The target is a bacterial protein containing a replication initiator A N-terminal domain, and the sequence shown may be only one domain of it. The site spans helical surfaces and neighbouring loops, where aromatic side chains lie among polar and mostly basic ones. The binder is a nanobody.

Target sequence: MNEENVMTTNEMNREERMPFFRIPKVILTDEKYVGLSEDAMLLYGILLDRRSLSERNDWRDKKGDVFVYCTLETIQMTLRCAHQKATKLLMELEKVGLIRRKKQGLGRPAKIYVADISALSA

Starting nanobody: QVQLVESGGGLVQPGGSLRLSCVDSRSTISGYISNWYRQAPGKERELVAALLPNGSTDYADSVKGRFTISRDNAKNTVYLQMRDLKPEDTAVYYCNLVDPLRNRSSPWGQGTQVTVSS

Predicted structure:
Amino acid sequence: MNEENVMTTNEMNREERMPFFRIPKVILTDEKYVGLSEDAMLLYGILLDRRSLSERNDWRDKKGDVFVYCTLETIQMTLRCAHQKATKLLMELEKVGLIRRKKQGLGRPAKIYVADISALSA
Amino acid sequence: QVQLVESGGGLVQPGGSLRLSCVDSRSTISGYISNWYRQAPGKERELVAALLPNGSTDYADSVKGRFTISRDNAKNTVYLQMRDLKPEDTAVYYCNLVDPLRNRSSPWGQGTQVTVSS
Repeated sequence: MNEENVMTTNEMNREERMPFFRIPKVILTDEKYVGLSEDAMLLYGILLDRRSLSERNDWRDKKGDVFVYCTLETIQMTLRCAHQKATKLLMELEKVGLIRRKKQGLGRPAKIYVADISALSA
Repeated sequence: QVQLVESGGGLVQPGGSLRLSCVDSRSTISGYISNWYRQAPGKERELVAALLPNGSTDYADSVKGRFTISRDNAKNTVYLQMRDLKPEDTAVYYCNLVDPLRNRSSPWGQGTQVTVSS
């Protein structure tokens, strides 16, 4: 099966039957990402998958940019890691520009903007 | 299969209030992100309000201060309290649950129509 051509509703349903997420190969080869830990690469793949759901559900700010809500608690539960590690992984991704976080003030969740580097023609 | 049922819509004059309800009979909703969306004729569906499991809330700028999302875990019900309604709030309103751990959302229901006119 050619996974690179899977962009239809039927093919998204196939992914739900046998779920996976994708990590762009360029993260392993481009010097920009050389300091990124393996766990940060995994977190990026998870956040890209979350971004895809946000796209389908139109979680967009007023500029039209897709965002995700993803708390440290959710990351800790997903990766089965401590709070300190979840924080470190997010910082790694921010440093290399794979995510941007927007804090919204008291009582409001942060918005995470996930760069889809497959859309960055390089 | 989860089926969310929206209710509480209707016709109201500008400045009026409505409380929308969304019921999930399957399971508790406390671990999910609860959302309200709306779709006006000829427009895209837009996120109106979100309530995260930790209790934090977020709102579209156009409804901030007028709408309040809440939930009653014992009744498996999500609410949208709408106050000071305006003609631009006219839309079909949909609720939706997102499982943040499994990255899945509930199917869309039929929605409930809110019409604001004099």

Every structure and effect described here is computed, and none comes from a binding experiment. Residues are numbered sequentially along each chain, without an antibody numbering scheme.

In the starting model, binder Ile33, Asn35, Tyr37, Leu47 and Val98 surround target Trp59. CDR2 covers target Tyr69 and Pro109, while CDR3 reaches target Arg50, Leu53 and Met77. Each variant is built from and compared with the baseline, the best design so far.

The first variant changes Asp58 to Gln in CDR2. The aspartate forms salt bridges with target Arg108 and Lys111, hydrogen bonds to Tyr69 and Gln104, and rests against Tyr69 and Pro109. Predicted affinity decreases sharply. The variant cannot be placed reliably on the target. Glutamine can still form hydrogen bonds, so this basic patch probably needs the negative charge, the shorter side chain, or both.

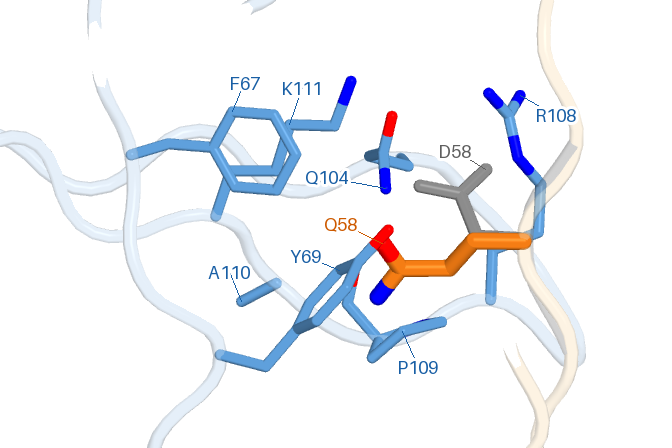
Asp58 to Gln is overlaid on the earlier pose, with the old side chain gray, the new one orange, and target residues including Tyr69, Arg108 and Lys111 blue. Throughout, dashed lines are the polar contacts of just the one model drawn; only those that persist from model to model count as bonds in the text.

In CDR3, Asn103 to Gly replaces a side chain that hydrogen bonds to target Asp49 and Arg50 and lies against Arg50 and Leu53. The mutation is expected to enhance affinity, and Gly103 enters the baseline. Glycine itself only grazes the target, but the backbone of binder Leu101 gains a hydrogen bond to target Arg50, and binder Ser56 settles against target Arg108 and Pro109. A small, flexible residue may let the surrounding loops sit better, outweighing the bonds given up.

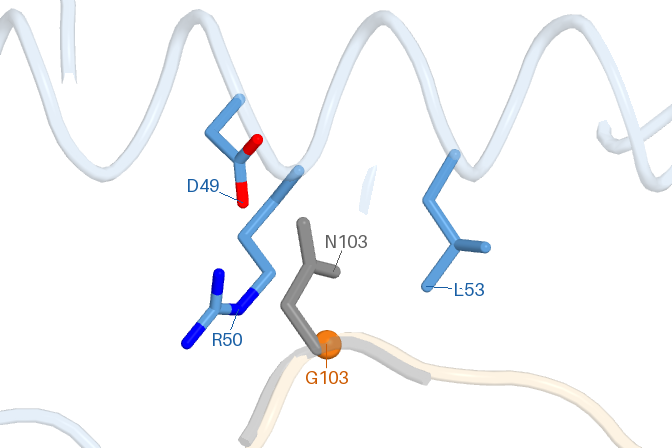
Asn103 to Gly is shown with target Asp49, Arg50 and Leu53.

Ile33 to Leu alters a CDR1 residue in contact with target Trp59. The predicted effect is strongly negative, and no dependable binding arrangement emerges. The two side chains are equal in size and similarly hydrophobic, which suggests that the position of the branch matters here.

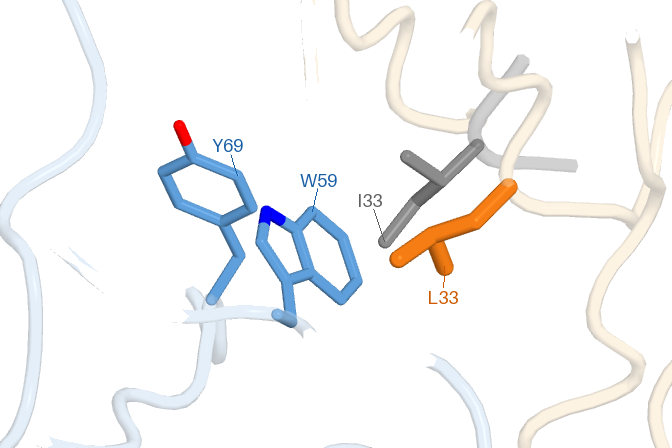
Ile33 to Leu appears beside target Trp59 and Tyr69.

Arg104 to Gly removes a CDR3 side chain that only brushes target Leu53. This is predicted to be very harmful, leaving the binder's position uncertain. So faint a contact does not explain the loss, though a glycine next to Gly103 might make the loop too floppy.

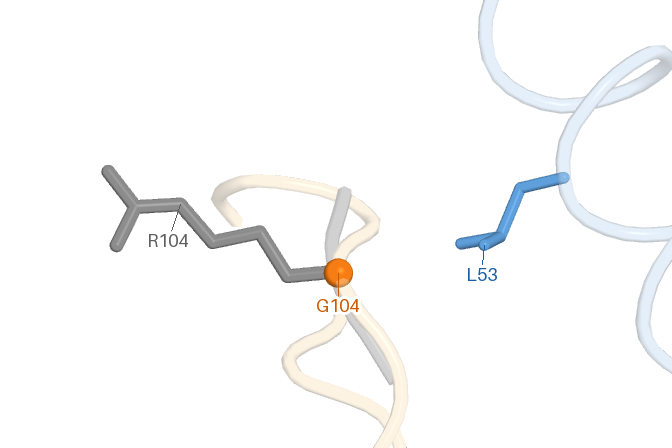
Arg104 to Gly is overlaid on the earlier pose near target Leu53.

Next comes Leu101 to Ser in CDR3, where leucine leans on target Thr74 and Met77 while its backbone bonds to Arg50. The change is expected to reduce affinity greatly. The modelled complex is too uncertain to read, but serine is probably too small and polar to cover the methionine.

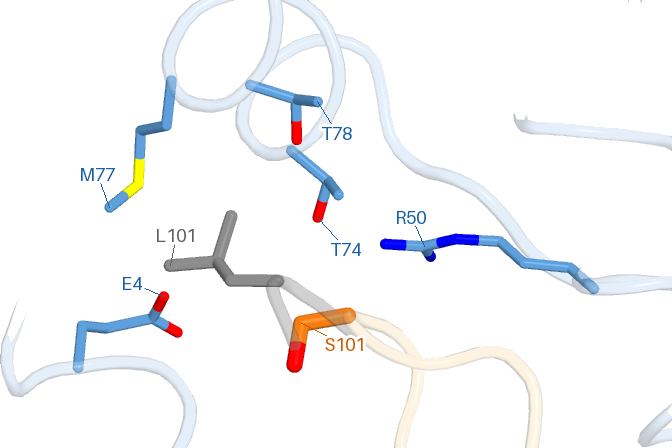
Leu101 to Ser is shown with target residues including Arg50, Thr74 and Met77.

One variant combines Leu52 to Trp in CDR2 with Val98 to Gln in CDR3. The leucine contacts target Tyr69 and Pro109, and the valine meets target Trp59. Together they are predicted to be highly damaging, with no credible placement of the binder. Tryptophan may crowd its neighbours, and glutamine puts a polar group at a hydrophobic contact, but their effects cannot be separated.

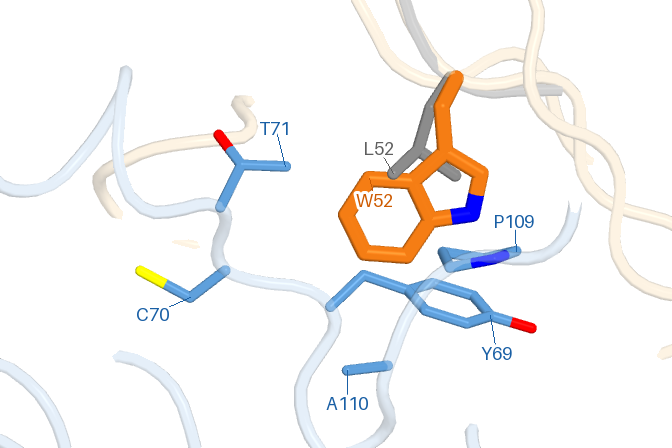
Leu52 to Trp is overlaid on the earlier pose near target Tyr69, Thr71 and Pro109.

Asn35 to Phe in CDR1 is paired with Ser105 to Gly in CDR3. The asparagine sits against target Trp59, and the serine hydrogen bonds to target Asn57. Predicted affinity decreases steeply. Phenylalanine reaches both Trp59 and Tyr69 of the target, but glycine loses the serine's bond. Binder Ile33 also loses its contact with Trp59, and binder Tyr37 its bond to the backbone of target Asn57. The larger ring may displace its neighbours, although either mutation could be responsible.

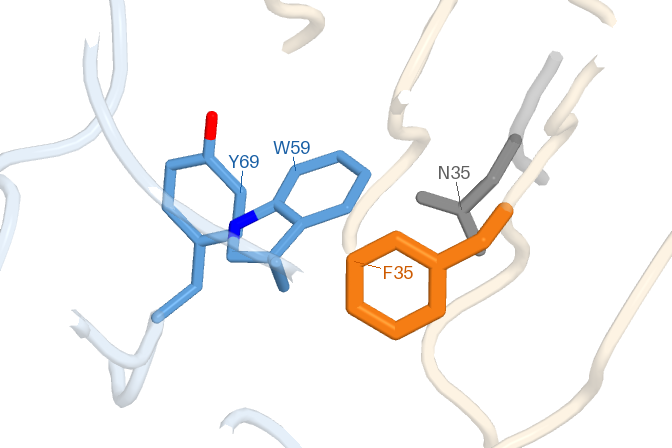
Asn35 to Phe appears with target Trp59 and Tyr69.

Ser56 to Met and Thr57 to Asn change adjacent CDR2 residues. The serine touches target Arg108 and Pro109, and the threonine shares a backbone-to-backbone hydrogen bond with target Gly107. Predicted affinity increases, and both mutations join Gly103 in the baseline. Methionine extends across target Gly107, Arg108 and Pro109, while asparagine keeps the backbone bond and adds a hydrogen bond to Arg108. The pair plausibly grips this loop more fully, though this variant alone cannot divide the credit.

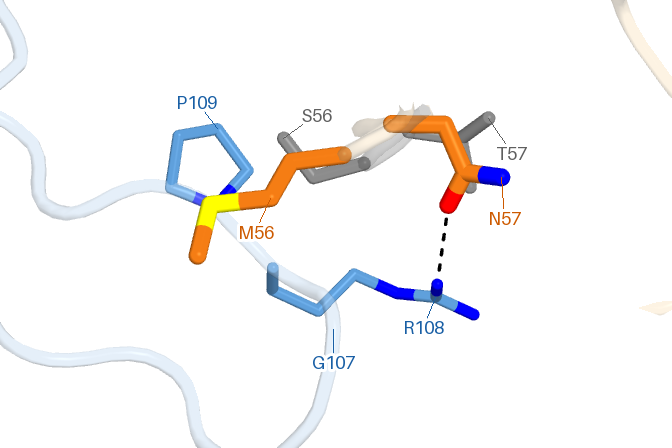
Ser56 to Met and Thr57 to Asn are shown with target Gly107, Arg108 and Pro109.

Arg104 to Tyr revisits the CDR3 arginine that skims target Leu53. The mutation is predicted to be severely damaging, and the binding geometry becomes unreliable. Since both glycine and tyrosine fare poorly, excess flexibility cannot be the whole explanation. Arginine may support the loop in a way that its target contacts do not reveal.

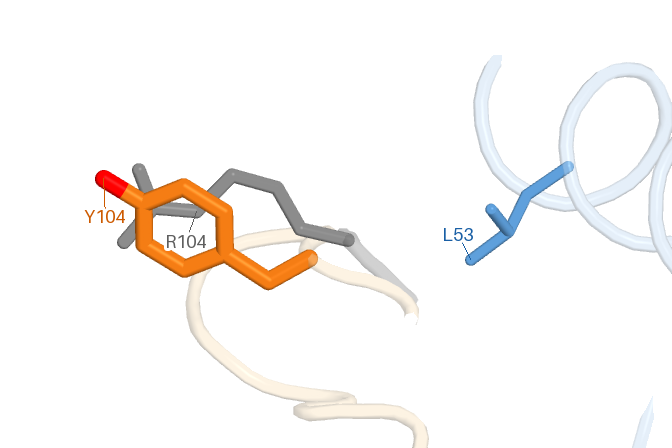
Arg104 to Tyr is overlaid on the earlier pose beside target Leu53.

Asn54 to Arg lengthens a CDR2 residue that has only marginal contact with target Thr71 and Glu73. A large decrease in affinity is predicted, without a well-defined complex. The nearby glutamate might seem a natural partner for arginine, and the contacts leave this result unexplained.

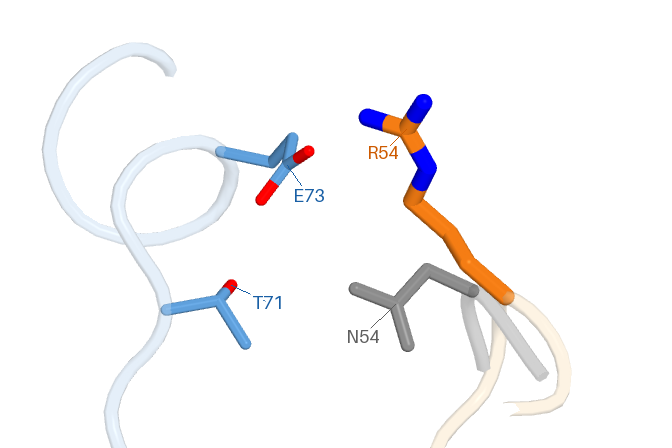
Asn54 to Arg is overlaid on the earlier pose near target Thr71 and Glu73.

At the base of CDR3, Asn96 to Asp changes a residue that hydrogen bonds to target Asn57. The predicted effect is strongly negative, and the binder finds no trustworthy fit. Aspartate has nearly the same shape, but its side chain cannot donate a hydrogen bond, and its charge may be costly to bury.

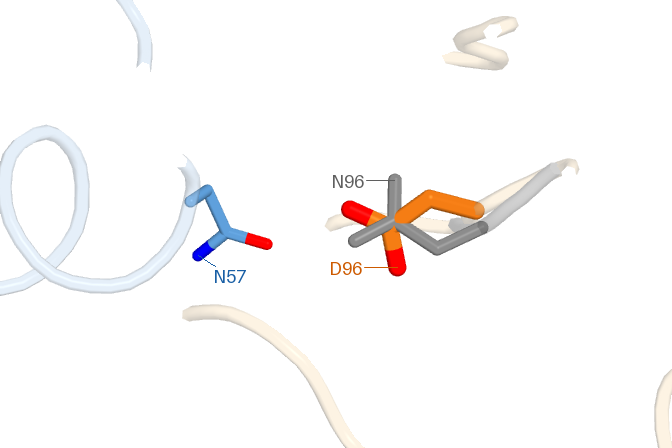
Asn96 to Asp is overlaid on the earlier pose beside target Asn57.

Binder Asn57 to Thr restores the original CDR2 residue while keeping Met56. The asparagine bonds to target Arg108 and, through its backbone, to Gly107. The reversal is expected to reduce affinity. Threonine makes neither bond here and retains only light contact with the loop. This isolates a contribution from binder Asn57, at least alongside Met56, probably through those hydrogen bonds.

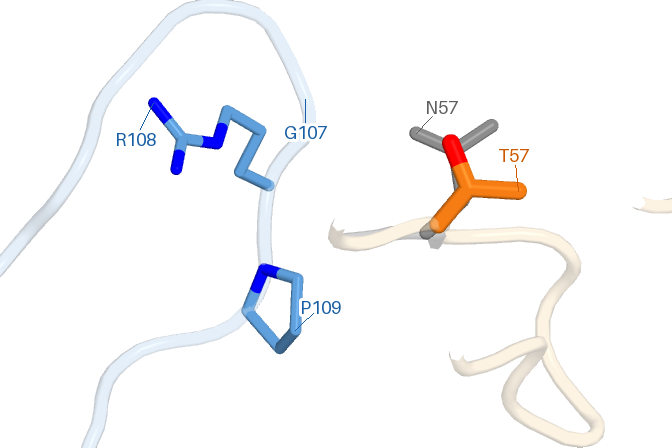
Binder Asn57 to Thr is shown with target Gly107, Arg108 and Pro109.

Val98 to Ile and Arg102 to Gly come together in CDR3. The valine contacts target Trp59, whereas the arginine hardly meets target Arg50. The combination is predicted to be very harmful. Isoleucine keeps Trp59 and adds target Leu53, while glycine makes only glancing contacts. Elsewhere, salt bridges disappear between binder Arg45 and target Asp58 and between binder Asp58 and target Lys111, as does the bond from binder Asn96 to target Asn57. Either mutation may have unsettled these polar anchors.

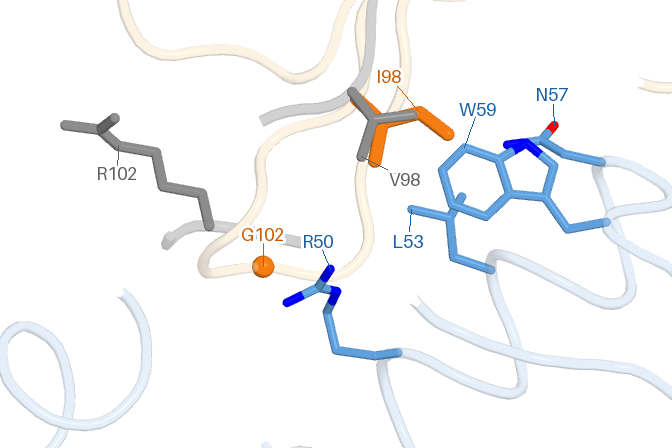
Val98 to Ile and Arg102 to Gly appear with target Arg50, Leu53, Asn57 and Trp59.

Leu101 to Gln replaces the CDR3 leucine that now rests on target Met77 and bonds through its backbone to Arg50. Predicted affinity decreases. Glutamine makes neither contact, and binder Pro100 trades its backbone bond to target Arg50 for simple packing. Taken with the serine variant, this suggests that the position needs hydrophobic character as well as length.

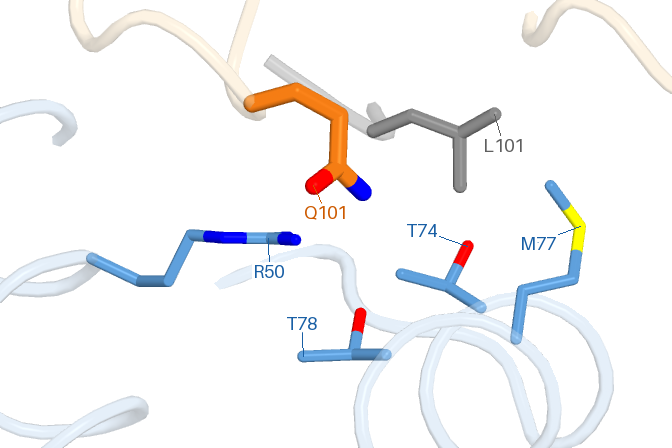
Leu101 to Gln is shown among target Arg50, Thr74, Met77 and Thr78.

Val98 to Phe with Leu101 to Glu alters the CDR3 contacts to target Trp59 and Met77, respectively. The pair is expected to reduce affinity substantially, and no convincing complex results. Phenylalanine may be too bulky, and a charged glutamate is a poor match for methionine, but neither cause is isolated.

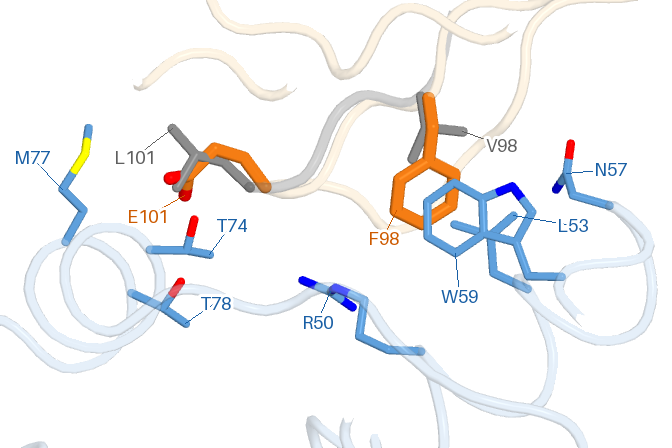
Val98 to Phe and Leu101 to Glu are overlaid on the earlier pose near target Arg50, Trp59 and Met77.

Val98 to Ala, on its own, shortens the CDR3 side chain beside target Trp59. This is predicted to be highly damaging. Alanine scarcely reaches the tryptophan, and the binder shifts. Despite new CDR3 contacts with target Thr78 and Asp49, it loses hydrogen bonds to target Gly107 and Asn57 and the salt bridge to Lys111. Valine seems to act as a spacer that keeps distant contacts aligned.

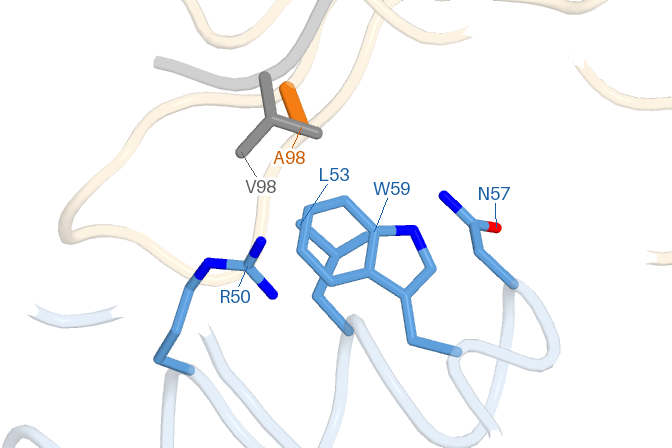
Val98 to Ala appears with target Arg50, Leu53, Asn57 and Trp59.

Met56 to Asp in CDR2 accompanies Ser105 to Asp in CDR3. The methionine lies along target Gly107, Arg108 and Pro109, and the serine bonds to target Asn57. Predicted affinity decreases greatly, and the binder's placement is unresolved. Any attraction to Arg108 apparently fails to offset the lost packing, a disturbed serine bond, or both.

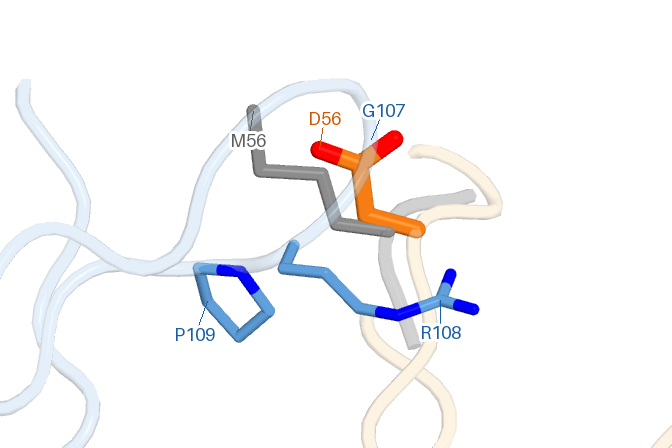
Met56 to Asp is overlaid on the earlier pose beside target Gly107, Arg108 and Pro109.

Gly103 to Arg puts a long, charged side chain where CDR3 passes lightly over target Arg50 and Leu53. The predicted effect is strongly negative, with no reliable bound arrangement. Crowding or repulsion from Arg50 is plausible, and crowding would also fit the earlier preference for glycine over asparagine.

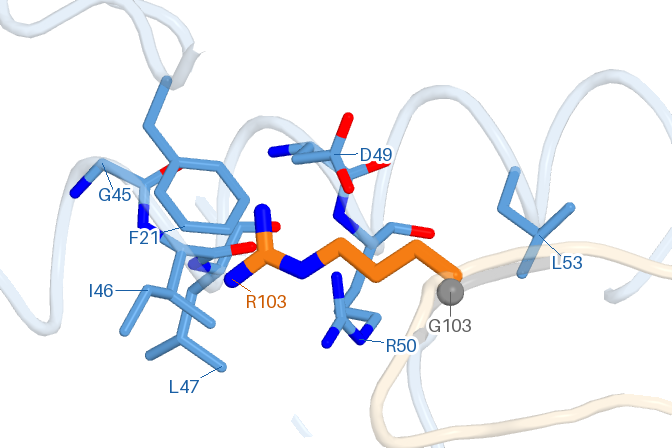
Gly103 to Arg is overlaid on the earlier pose near target Asp49, Arg50 and Leu53.

The best design overall carries Ser56 to Met, Thr57 to Asn and Asn103 to Gly. Its predicted affinity is much higher than that of the starting nanobody, and its interface is modelled with confidence.

Final nanobody: QVQLVESGGGLVQPGGSLRLSCVDSRSTISGYISNWYRQAPGKERELVAALLPNGMNDYADSVKGRFTISRDNAKNTVYLQMRDLKPEDTAVYYCNLVDPLRGRSSPWGQGTQVTVSS

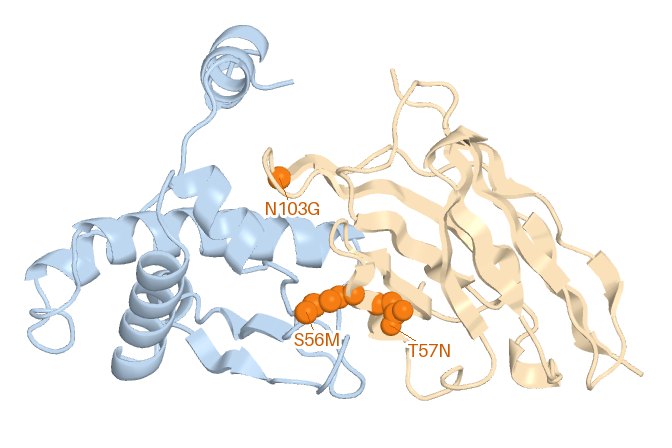
The whole final complex is shown with the target pale blue, the binder pale orange, and side chains that differ from the start as orange spheres.

For this target, the predictions favor a close fit around Trp59, supplied by binder Ile33, Asn35, Tyr37, Leu47 and Val98. Shape appears critical there, with isoleucine preferred at 33 and valine at 98. In CDR2, they favor Ala50 and Leu52 against target Tyr69, Met56 with a hydrogen-bonding Asn57 along the target loop from Gly107 to Pro109, and a short, acidic Asp58 facing target Lys111. In CDR3, they favor neutral hydrogen-bonding residues at 96 and 105 for target Asn57, hydrophobic Leu101 over target Met77, and glycine at 103, which may help the loop backbone reach target Arg50. Framework Arg45 and Asp61 add salt bridges to target Asp58 and Lys62, respectively.

The predictions argue against shrinking binder position 98, making 101 polar, neutralizing 58, or placing a charge at 96 or 103. They also favor keeping binder Asn54 and Arg104, because a residue that makes little contact with the target is not necessarily free to change.